# Side-chain recognition between a minibinder and GldH

The target was the gliding motility-associated lipoprotein GldH from Phocaeicola: MAANTHIGSLSKQYHLSLLRPVPLDGWDKSDTLVYTLPNSIPTGNYEAEIGIRYQESYPYRDIWLEVSHNTKDTLTYVTDTLQLFLVDEAGNKTGNGLCGLYQCDLPYKASIPIRTEGSARTFRIVHIMTDNPLTGISDIGIRLRKPENQ

The starting design was a 70-residue minibinder: MDFLKKMSLKELVKLIEILEEIYLLASAEEKRLKEEGKEEEAKIIAKIKEFIREVRMAAYEVIEEIAEQQ

Structure prediction before any mutation:
Amino acid sequence: MAANTHIGSLSKQYHLSLLRPVPLDGWDKSDTLVYTLPNSIPTGNYEAEIGIRYQESYPYRDIWLEVSHNTKDTLTYVTDTLQLFLVDEAGNKTGNGLCGLYQCDLPYKASIPIRTEGSARTFRIVHIMTDNPLTGISDIGIRLRKPENQ
Amino acid sequence: MDFLKKMSLKELVKLIEILEEIYLLASAEEKRLKEEGKEEEAKIIAKIKEFIREVRMAAYEVIEEIAEQQ
């Protein structure tokens, strides 16, 4: 049964995919998830997505995140507030449902400059939902790939 | 965890579901033990939770490898 799900849609070719577990029983607002890019990631402009794995019991249609990165200039963090919808306009879940396992890859930015080499190039993610701790989210991460017309 | 690579996609999904259920049960038990002042027992549960998380993540890695080969 699960073999007929959207596994194929999860096969996008990413230059980097960094998903990290959060405590399933509660992700605290003070828990900043930090993702350090490996030095092997070349400079350039990358398409960025947020990967989210969540349980069916997650009670909301969306998730609000604050995402920061210093990939253009490691001394300066750019911070974005994101509202990411886990359901479509009809209320159907947009991720791949695998027997109660849901995963979405949601647009973040069409182009993020990654400039600096030899420095810690990082993304940071926190949730800014009213619930704290937030339950029902199992993994969050950053996925990067080069656009076709780079 | 090479044994995960021998599992079918359906088996991997089921394993992840079971691991997540066990994780939540372990979290409830860890909380109860801490409230009872049983810190050493709670630490054992915390180690079990860490192992569960590791296996779950490895299973997701195998799932993604299967998807990449298609």

The binder's second and third helices lay across target strands and loops. There the target offered nonpolar surface at Pro21, Leu24, Leu98, Cys99 and Leu101, and charges at Asp25, Arg53, Asp139 and Arg143. All structures and effects on binding came from computational prediction, and none was measured. Each variant was compared with its parent, the best design up to that point.

## 1. L24F

The predicted effect of L24F was positive, and the variant became the parent. Like the leucine before it, this helix 2 phenylalanine touched target Leu24 and Asp25, but the binder shifted. Its Tyr23 gained hydrogen bonds to target Asp25 and the Leu24 backbone, while its Val13 and Ile16 left target Leu101. The benefit may have come from this repositioning.

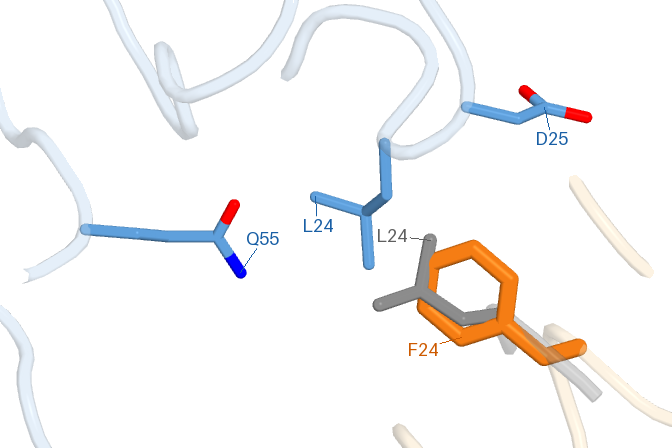
L24F is shown with the old side chain gray, the new one orange, and target Leu24, Asp25 and Gln55 blue. Only one of the repeated predictions is pictured each time, with dashes for its possible hydrogen bonds; the text follows the consensus of the predictions, so the two can differ.

## 2. E20L, M57H, Y60F

Computed binding rose sharply with E20L, M57H and Y60F, and all were kept. Binder Glu20 had only grazed target Gln55, whereas leucine found a nonpolar partner in target Leu101. In helix 3, His57 preserved methionine's packing against target Leu19, Arg20 and Pro21 and added hydrogen bonds to Asp139 and the Leu19 backbone. Binder Phe60 gave up tyrosine's hydrogen bonds but stayed against target Arg53 and Leu101. Better nonpolar and polar matching probably both helped, though no mutation was tested alone.

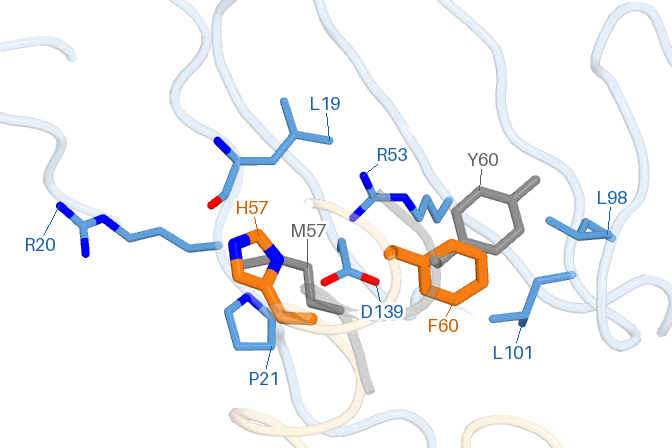
M57H and Y60F are shown with target Leu19, Pro21, Arg53, Leu101 and Asp139.

## 3. L9K, V13K, F24E, A67E

Together, L9K, V13K, F24E and A67E were predicted to be advantageous, giving a new parent. Binder Glu67 formed a hydrogen bond to target Ser9, where alanine had no steady contact. Binder position 13 still touched target Cys99, and position 9 remained free. Binder Glu24 lost phenylalanine's packing on target Leu24 and Gln55, so that ring was dispensable in this combination.

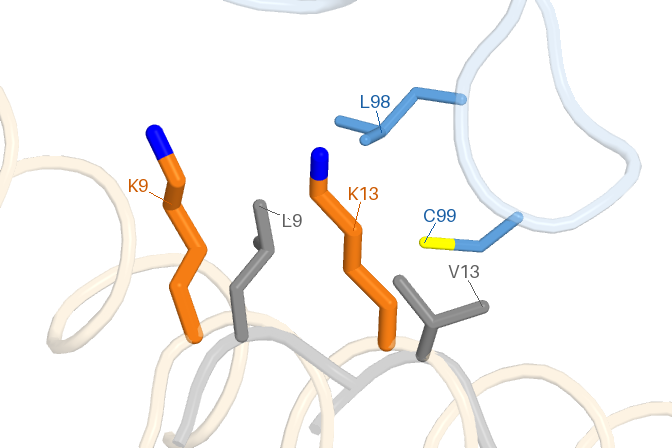
V13K and L9K are shown with target Leu98 and Cys99.

## 4. R53M

R53M was predicted to bind more weakly. The binder's arginine had rested on target Pro21 and Pro23, whereas methionine lay against target Leu24 and Ser138. Nearby, binder Arg56 traded a hydrogen bond to target Ser138 for a salt bridge with Asp139. The new contacts apparently did not repay the losses.

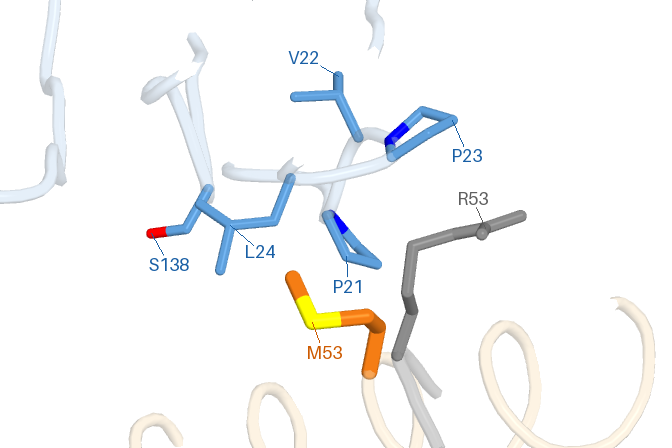
R53M is shown with target Pro21, Pro23, Leu24 and Ser138.

## 5. Y23F, R53A, R56A, F60Y

Computed binding fell steeply with Y23F, R53A, R56A and F60Y, and no reliable pose emerged. The mutations removed groups that had hydrogen-bonded to target Asp25 and Ser138, as well as the side chain covering target Pro21 and Pro23. Any of these losses could have contributed.

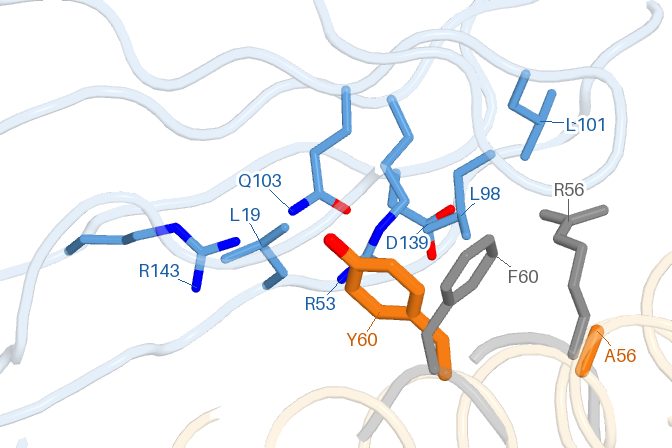
F60Y and R56A are overlaid on the parent's pose, with target Arg53, Leu101 and Asp139.

## 6. R53A, R56N, F60Y

R53A, R56N and F60Y had a strongly negative predicted effect. The binder could not be placed with confidence even with its Tyr23 intact. Alanine and asparagine plausibly lacked the reach of the arginines, which had extended to the target's prolines and Ser138.

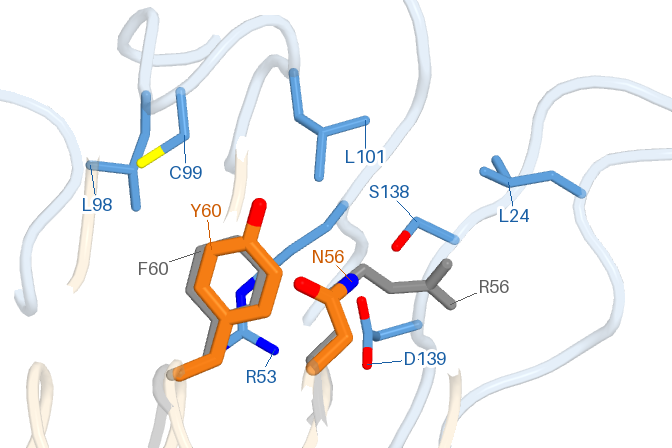
F60Y and R56N are overlaid on the parent's pose, with target Arg53, Leu101 and Ser138.

## 7. Y23F, K49R, E64D

The variant carrying Y23F, K49R and E64D was far inferior by the score, and its pose was uncertain. Although charges were conserved, binder position 23 lost the hydroxyl suited to target Asp25. The shorter Asp64 may also have struggled to bridge target Arg53 and Arg143 as glutamate had.

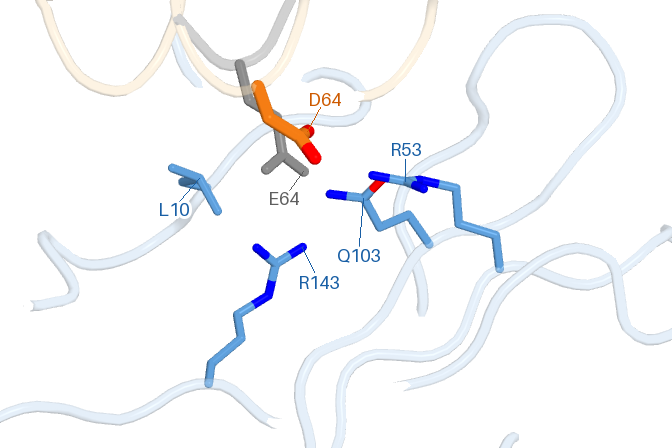
E64D is overlaid on the parent's pose, with target Leu10, Arg53 and Arg143.

## 8. K13E, E17M, R56Q, F60T

K13E, E17M, R56Q and F60T were predicted to be severely damaging, leaving no dependable pose. Threonine probably could not fill the space that binder Phe60 had occupied among target Arg53, Leu98 and Leu101, although side chains facing target Cys99 and Ser138 changed too.

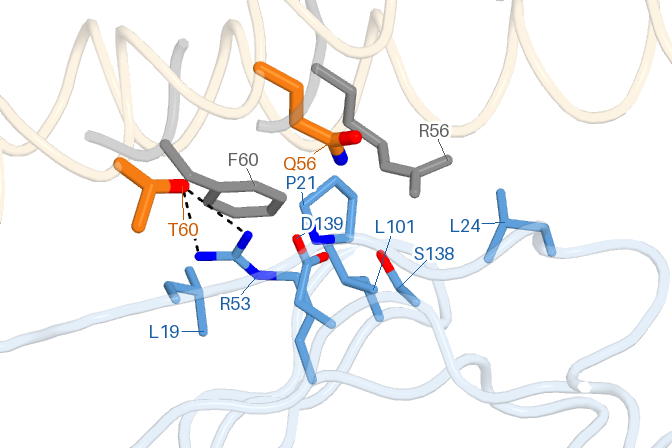
F60T and R56Q are shown with target Arg53, Leu101, Ser138 and Asp139.

## 9. K13E, L25N, R53Y, R56M

With K13E, L25N, R53Y and R56M, computed binding dropped greatly and the placement became doubtful. Binder Leu25 had made no lasting target contact. A likelier cause was replacement of both arginines, since methionine could not reproduce the hydrogen bonds from binder Arg56 to target Ser138.

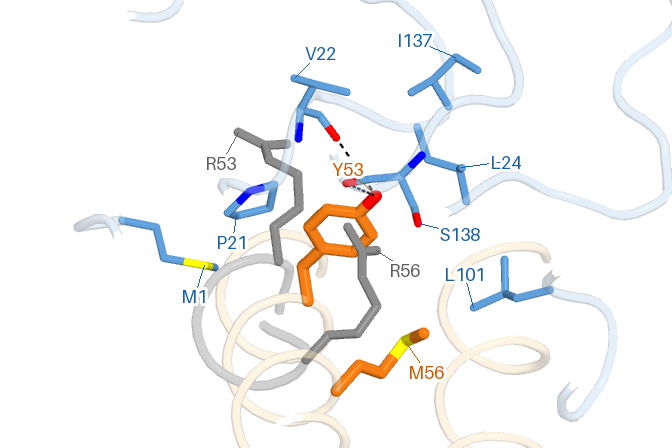
R53Y and R56M are shown with target Pro21, Leu24 and Ser138.

## 10. E17K

E17K was predicted to be tolerated, with essentially no change, and the parent was retained. Lysine lay against target Cys99 just as glutamate had. This helix 2 contact therefore seemed to depend little on charge, perhaps using the methylene groups common to both residues.

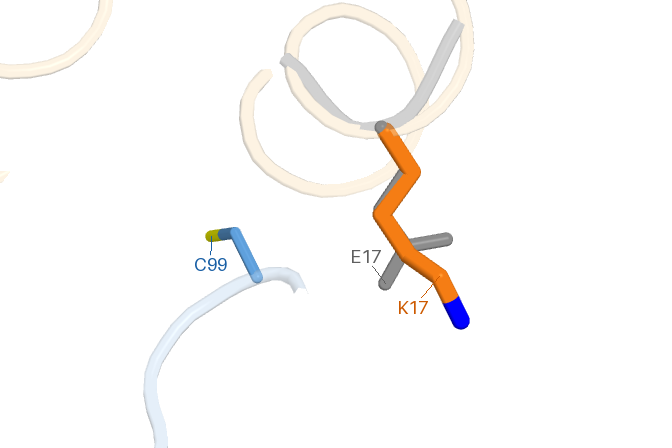
E17K is shown with target Cys99.

## 11. L20E, R56K, F60I, E64D

The predicted effect of L20E, R56K, F60I and E64D was strongly negative. No pose was trustworthy, but in the parent's arrangement binder Glu20 would have put a charge beside target Leu101. Helix 3 also lost its aromatic ring at position 60 and some reach toward target Ser138, Arg53 and Arg143.

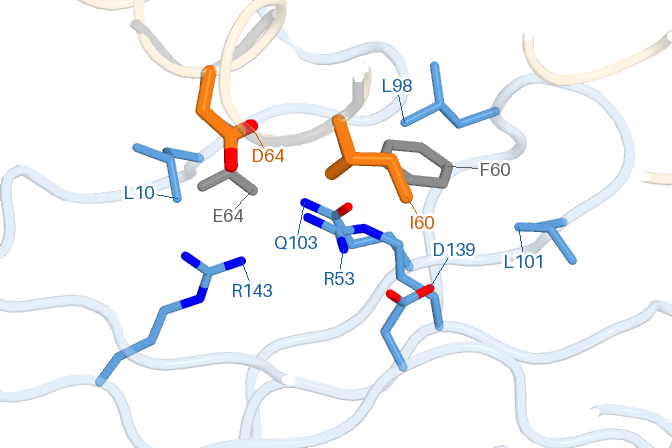
E64D and F60I are overlaid on the parent's pose, with target Arg53, Leu98, Leu101 and Arg143.

## 12. K13E, I16P, R53Q, H57N

The variant with K13E, I16P, R53Q and H57N was predicted to bind much more weakly, in a different pose. Binder Asn57 kept a hydrogen bond to the target's Leu19 backbone but lost histidine's packing, while binder Gln53 took over the bond to target Asp139. Binder Pro16 scarcely reached target Cys99 and may have distorted helix 2.

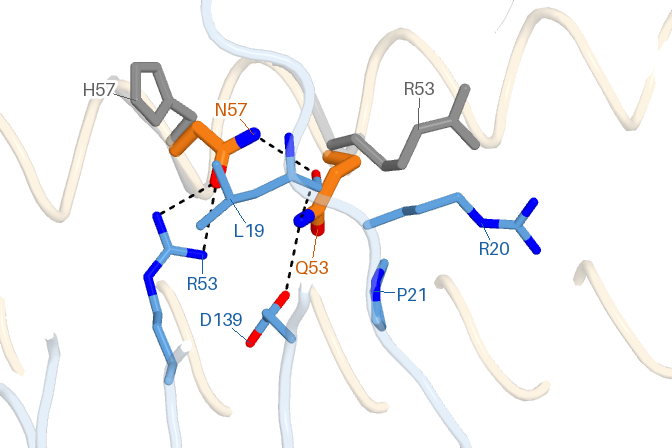
R53Q and H57N are shown with target Leu19, Pro21, Arg53 and Asp139, the parent overlaid on the new pose.

## 13. K13W, I16L, K49Y, E64N

Computed binding went far down with K13W, I16L, K49Y and E64N, and the binding mode was unresolved. Neutral residues at binder positions 49 and 64 could not keep the salt bridges to target Asp25, Arg53 and Arg143, suggesting that these pairs had helped anchor helix 3.

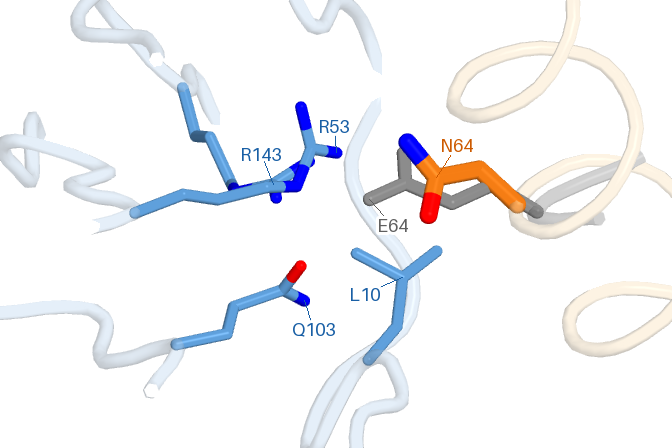
E64N is overlaid on the parent's pose, with target Leu10, Arg53 and Arg143.

## 14. K13E, E30L, F60E

K13E, E30L and F60E gave a variant greatly inferior by the score, without a credible pose. E30L removed a negative charge close to target Asp25. Any relief was probably outweighed by exchanging binder Phe60 for a carboxylate beside target Leu98 and Leu101.

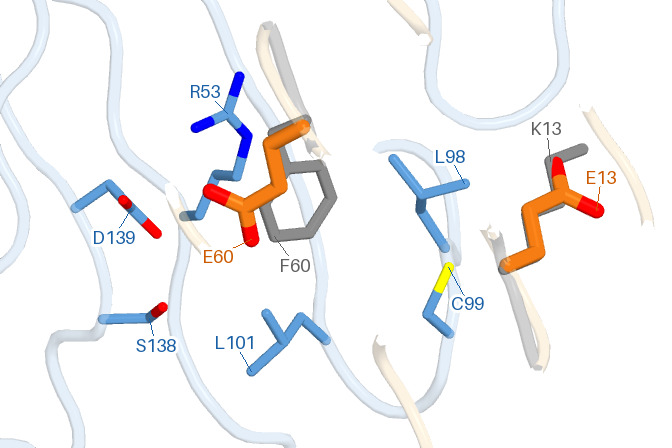
F60E and K13E are overlaid on the parent's pose, with target Arg53, Leu98, Cys99 and Leu101.

## 15. H57K

H57K lowered computed binding. Lysine still touched target Pro21 but lost the packing on Leu19 and the hydrogen bonds to its backbone and to Asp139. Binder Arg56 also gave up a bond to target Ser138 and paired with Asp139. Histidine's compact polar ring seemed to suit this spot better than a flexible cation.

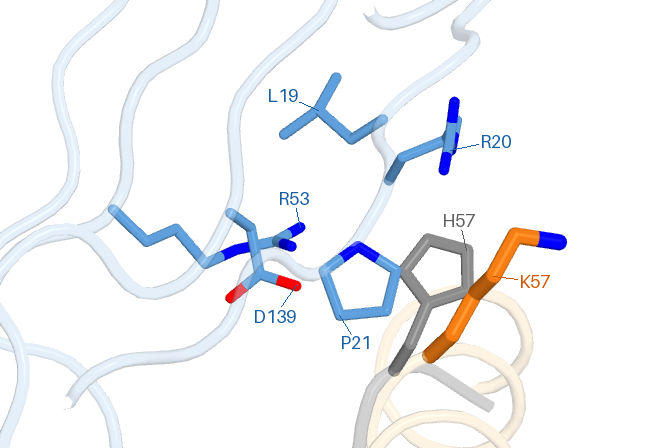
H57K is shown with target Leu19, Pro21 and Asp139.

## 16. L20E, R56Q, H57Q

L20E, R56Q and H57Q were predicted to be highly damaging, and no convincing pose was found. Target Leu101 lost a nonpolar partner, and the glutamines, though able to form hydrogen bonds, may have lacked the geometry to engage target Ser138, Leu19 and Asp139.

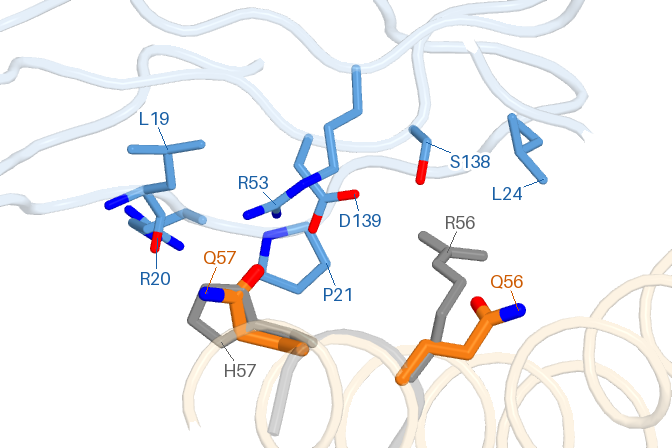
H57Q and R56Q are overlaid on the parent's pose, with target Leu19, Ser138 and Asp139.

## 17. I16V, K49Y, F60W, E67D

Much weaker binding was predicted for I16V, K49Y, F60W and E67D. The binder lost the lysine that had paired with target Asp25, and tryptophan may have crowded target Leu98 and Leu101. The pose was too uncertain to distinguish these explanations.

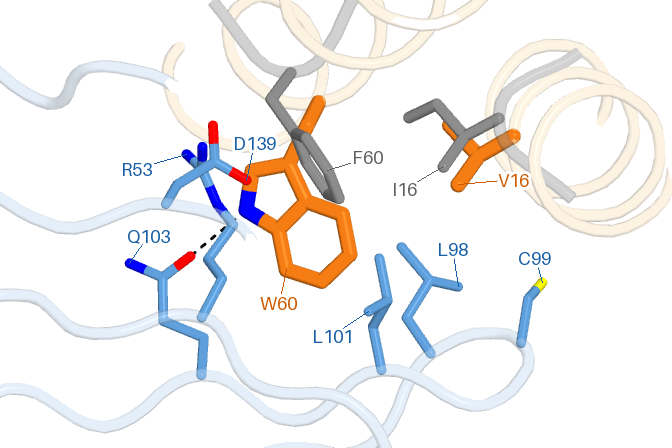
F60W and I16V are shown with target Arg53, Leu98, Cys99 and Leu101.

## 18. E17W, R53F, F60Y, E64Y

E17W, R53F, F60Y and E64Y sent computed binding sharply down and left the placement unclear. Added aromatic bulk apparently could not replace the salt bridges from binder Glu64 to the target's arginines, or the fit of binder Arg53 over the target's prolines.

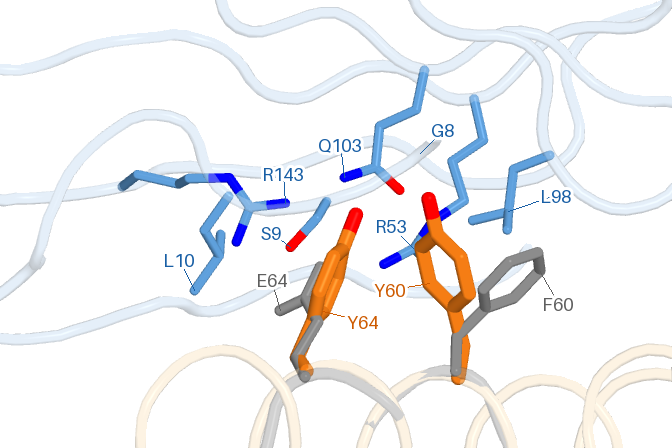
F60Y and E64Y are overlaid on the parent's pose, with target Leu10, Arg53, Leu98 and Arg143.

## 19. L20V, R53I, H57Q, F60E

For L20V, R53I, H57Q and F60E, the predicted effect was large and negative, with no settled pose. Every replaced residue had packed against target Pro21 or Leu101, so both nonpolar patches were probably disturbed at once.

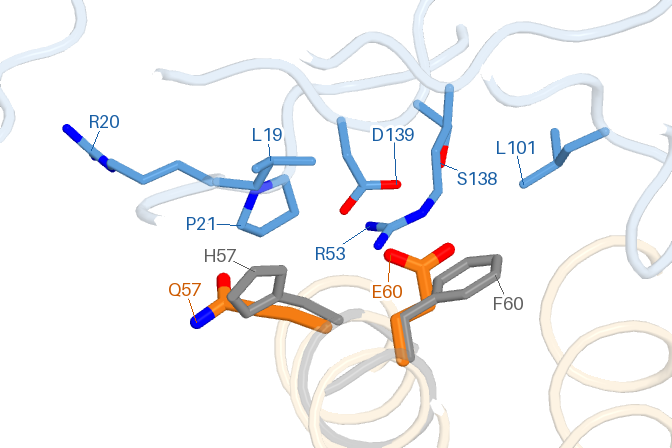
H57Q and F60E are overlaid on the parent's pose, with target Leu19, Pro21, Leu101 and Asp139.

## What GldH asked of a binder

Variant 3 was the best design and was predicted to bind far more tightly than the start. It carried L9K, V13K, E20L, L24E, M57H, Y60F and A67E.

Its sequence was: MDFLKKMSKKELKKLIEILLEIYELASAEEKRLKEEGKEEEAKIIAKIKEFIREVRHAAFEVIEEIEEQQ

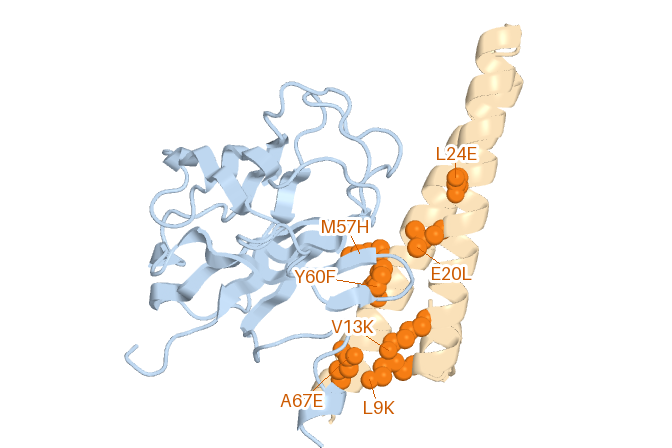
The final complex is shown with the target pale blue, the binder pale orange, and side chains that differ from the start as orange spheres.

The predictions favored nonpolar binder residues, Leu20 and Phe60, against target Leu101. They also favored a polar ring, binder His57, at target Leu19 and Asp139, and a long side chain, binder Arg53, across target Pro21 and Pro23. Single mutations supported these last two choices.

Around this core, the preferred binder offered Tyr23, Ser27 and Lys49 to target Asp25, Arg56 to target Ser138, Glu64 to target Arg53 and Arg143, and Glu67 to target Ser9. As with positions 20 and 60, the evidence here came only from modelled contacts and combined mutations. Binder position 17 accepted either charge.

The predictions disfavored combinations that put acids beside the target's Leu101, replaced the binder's interface arginines or Phe60, shortened or neutralized its salt-bridging side chains, or introduced proline into helix 2.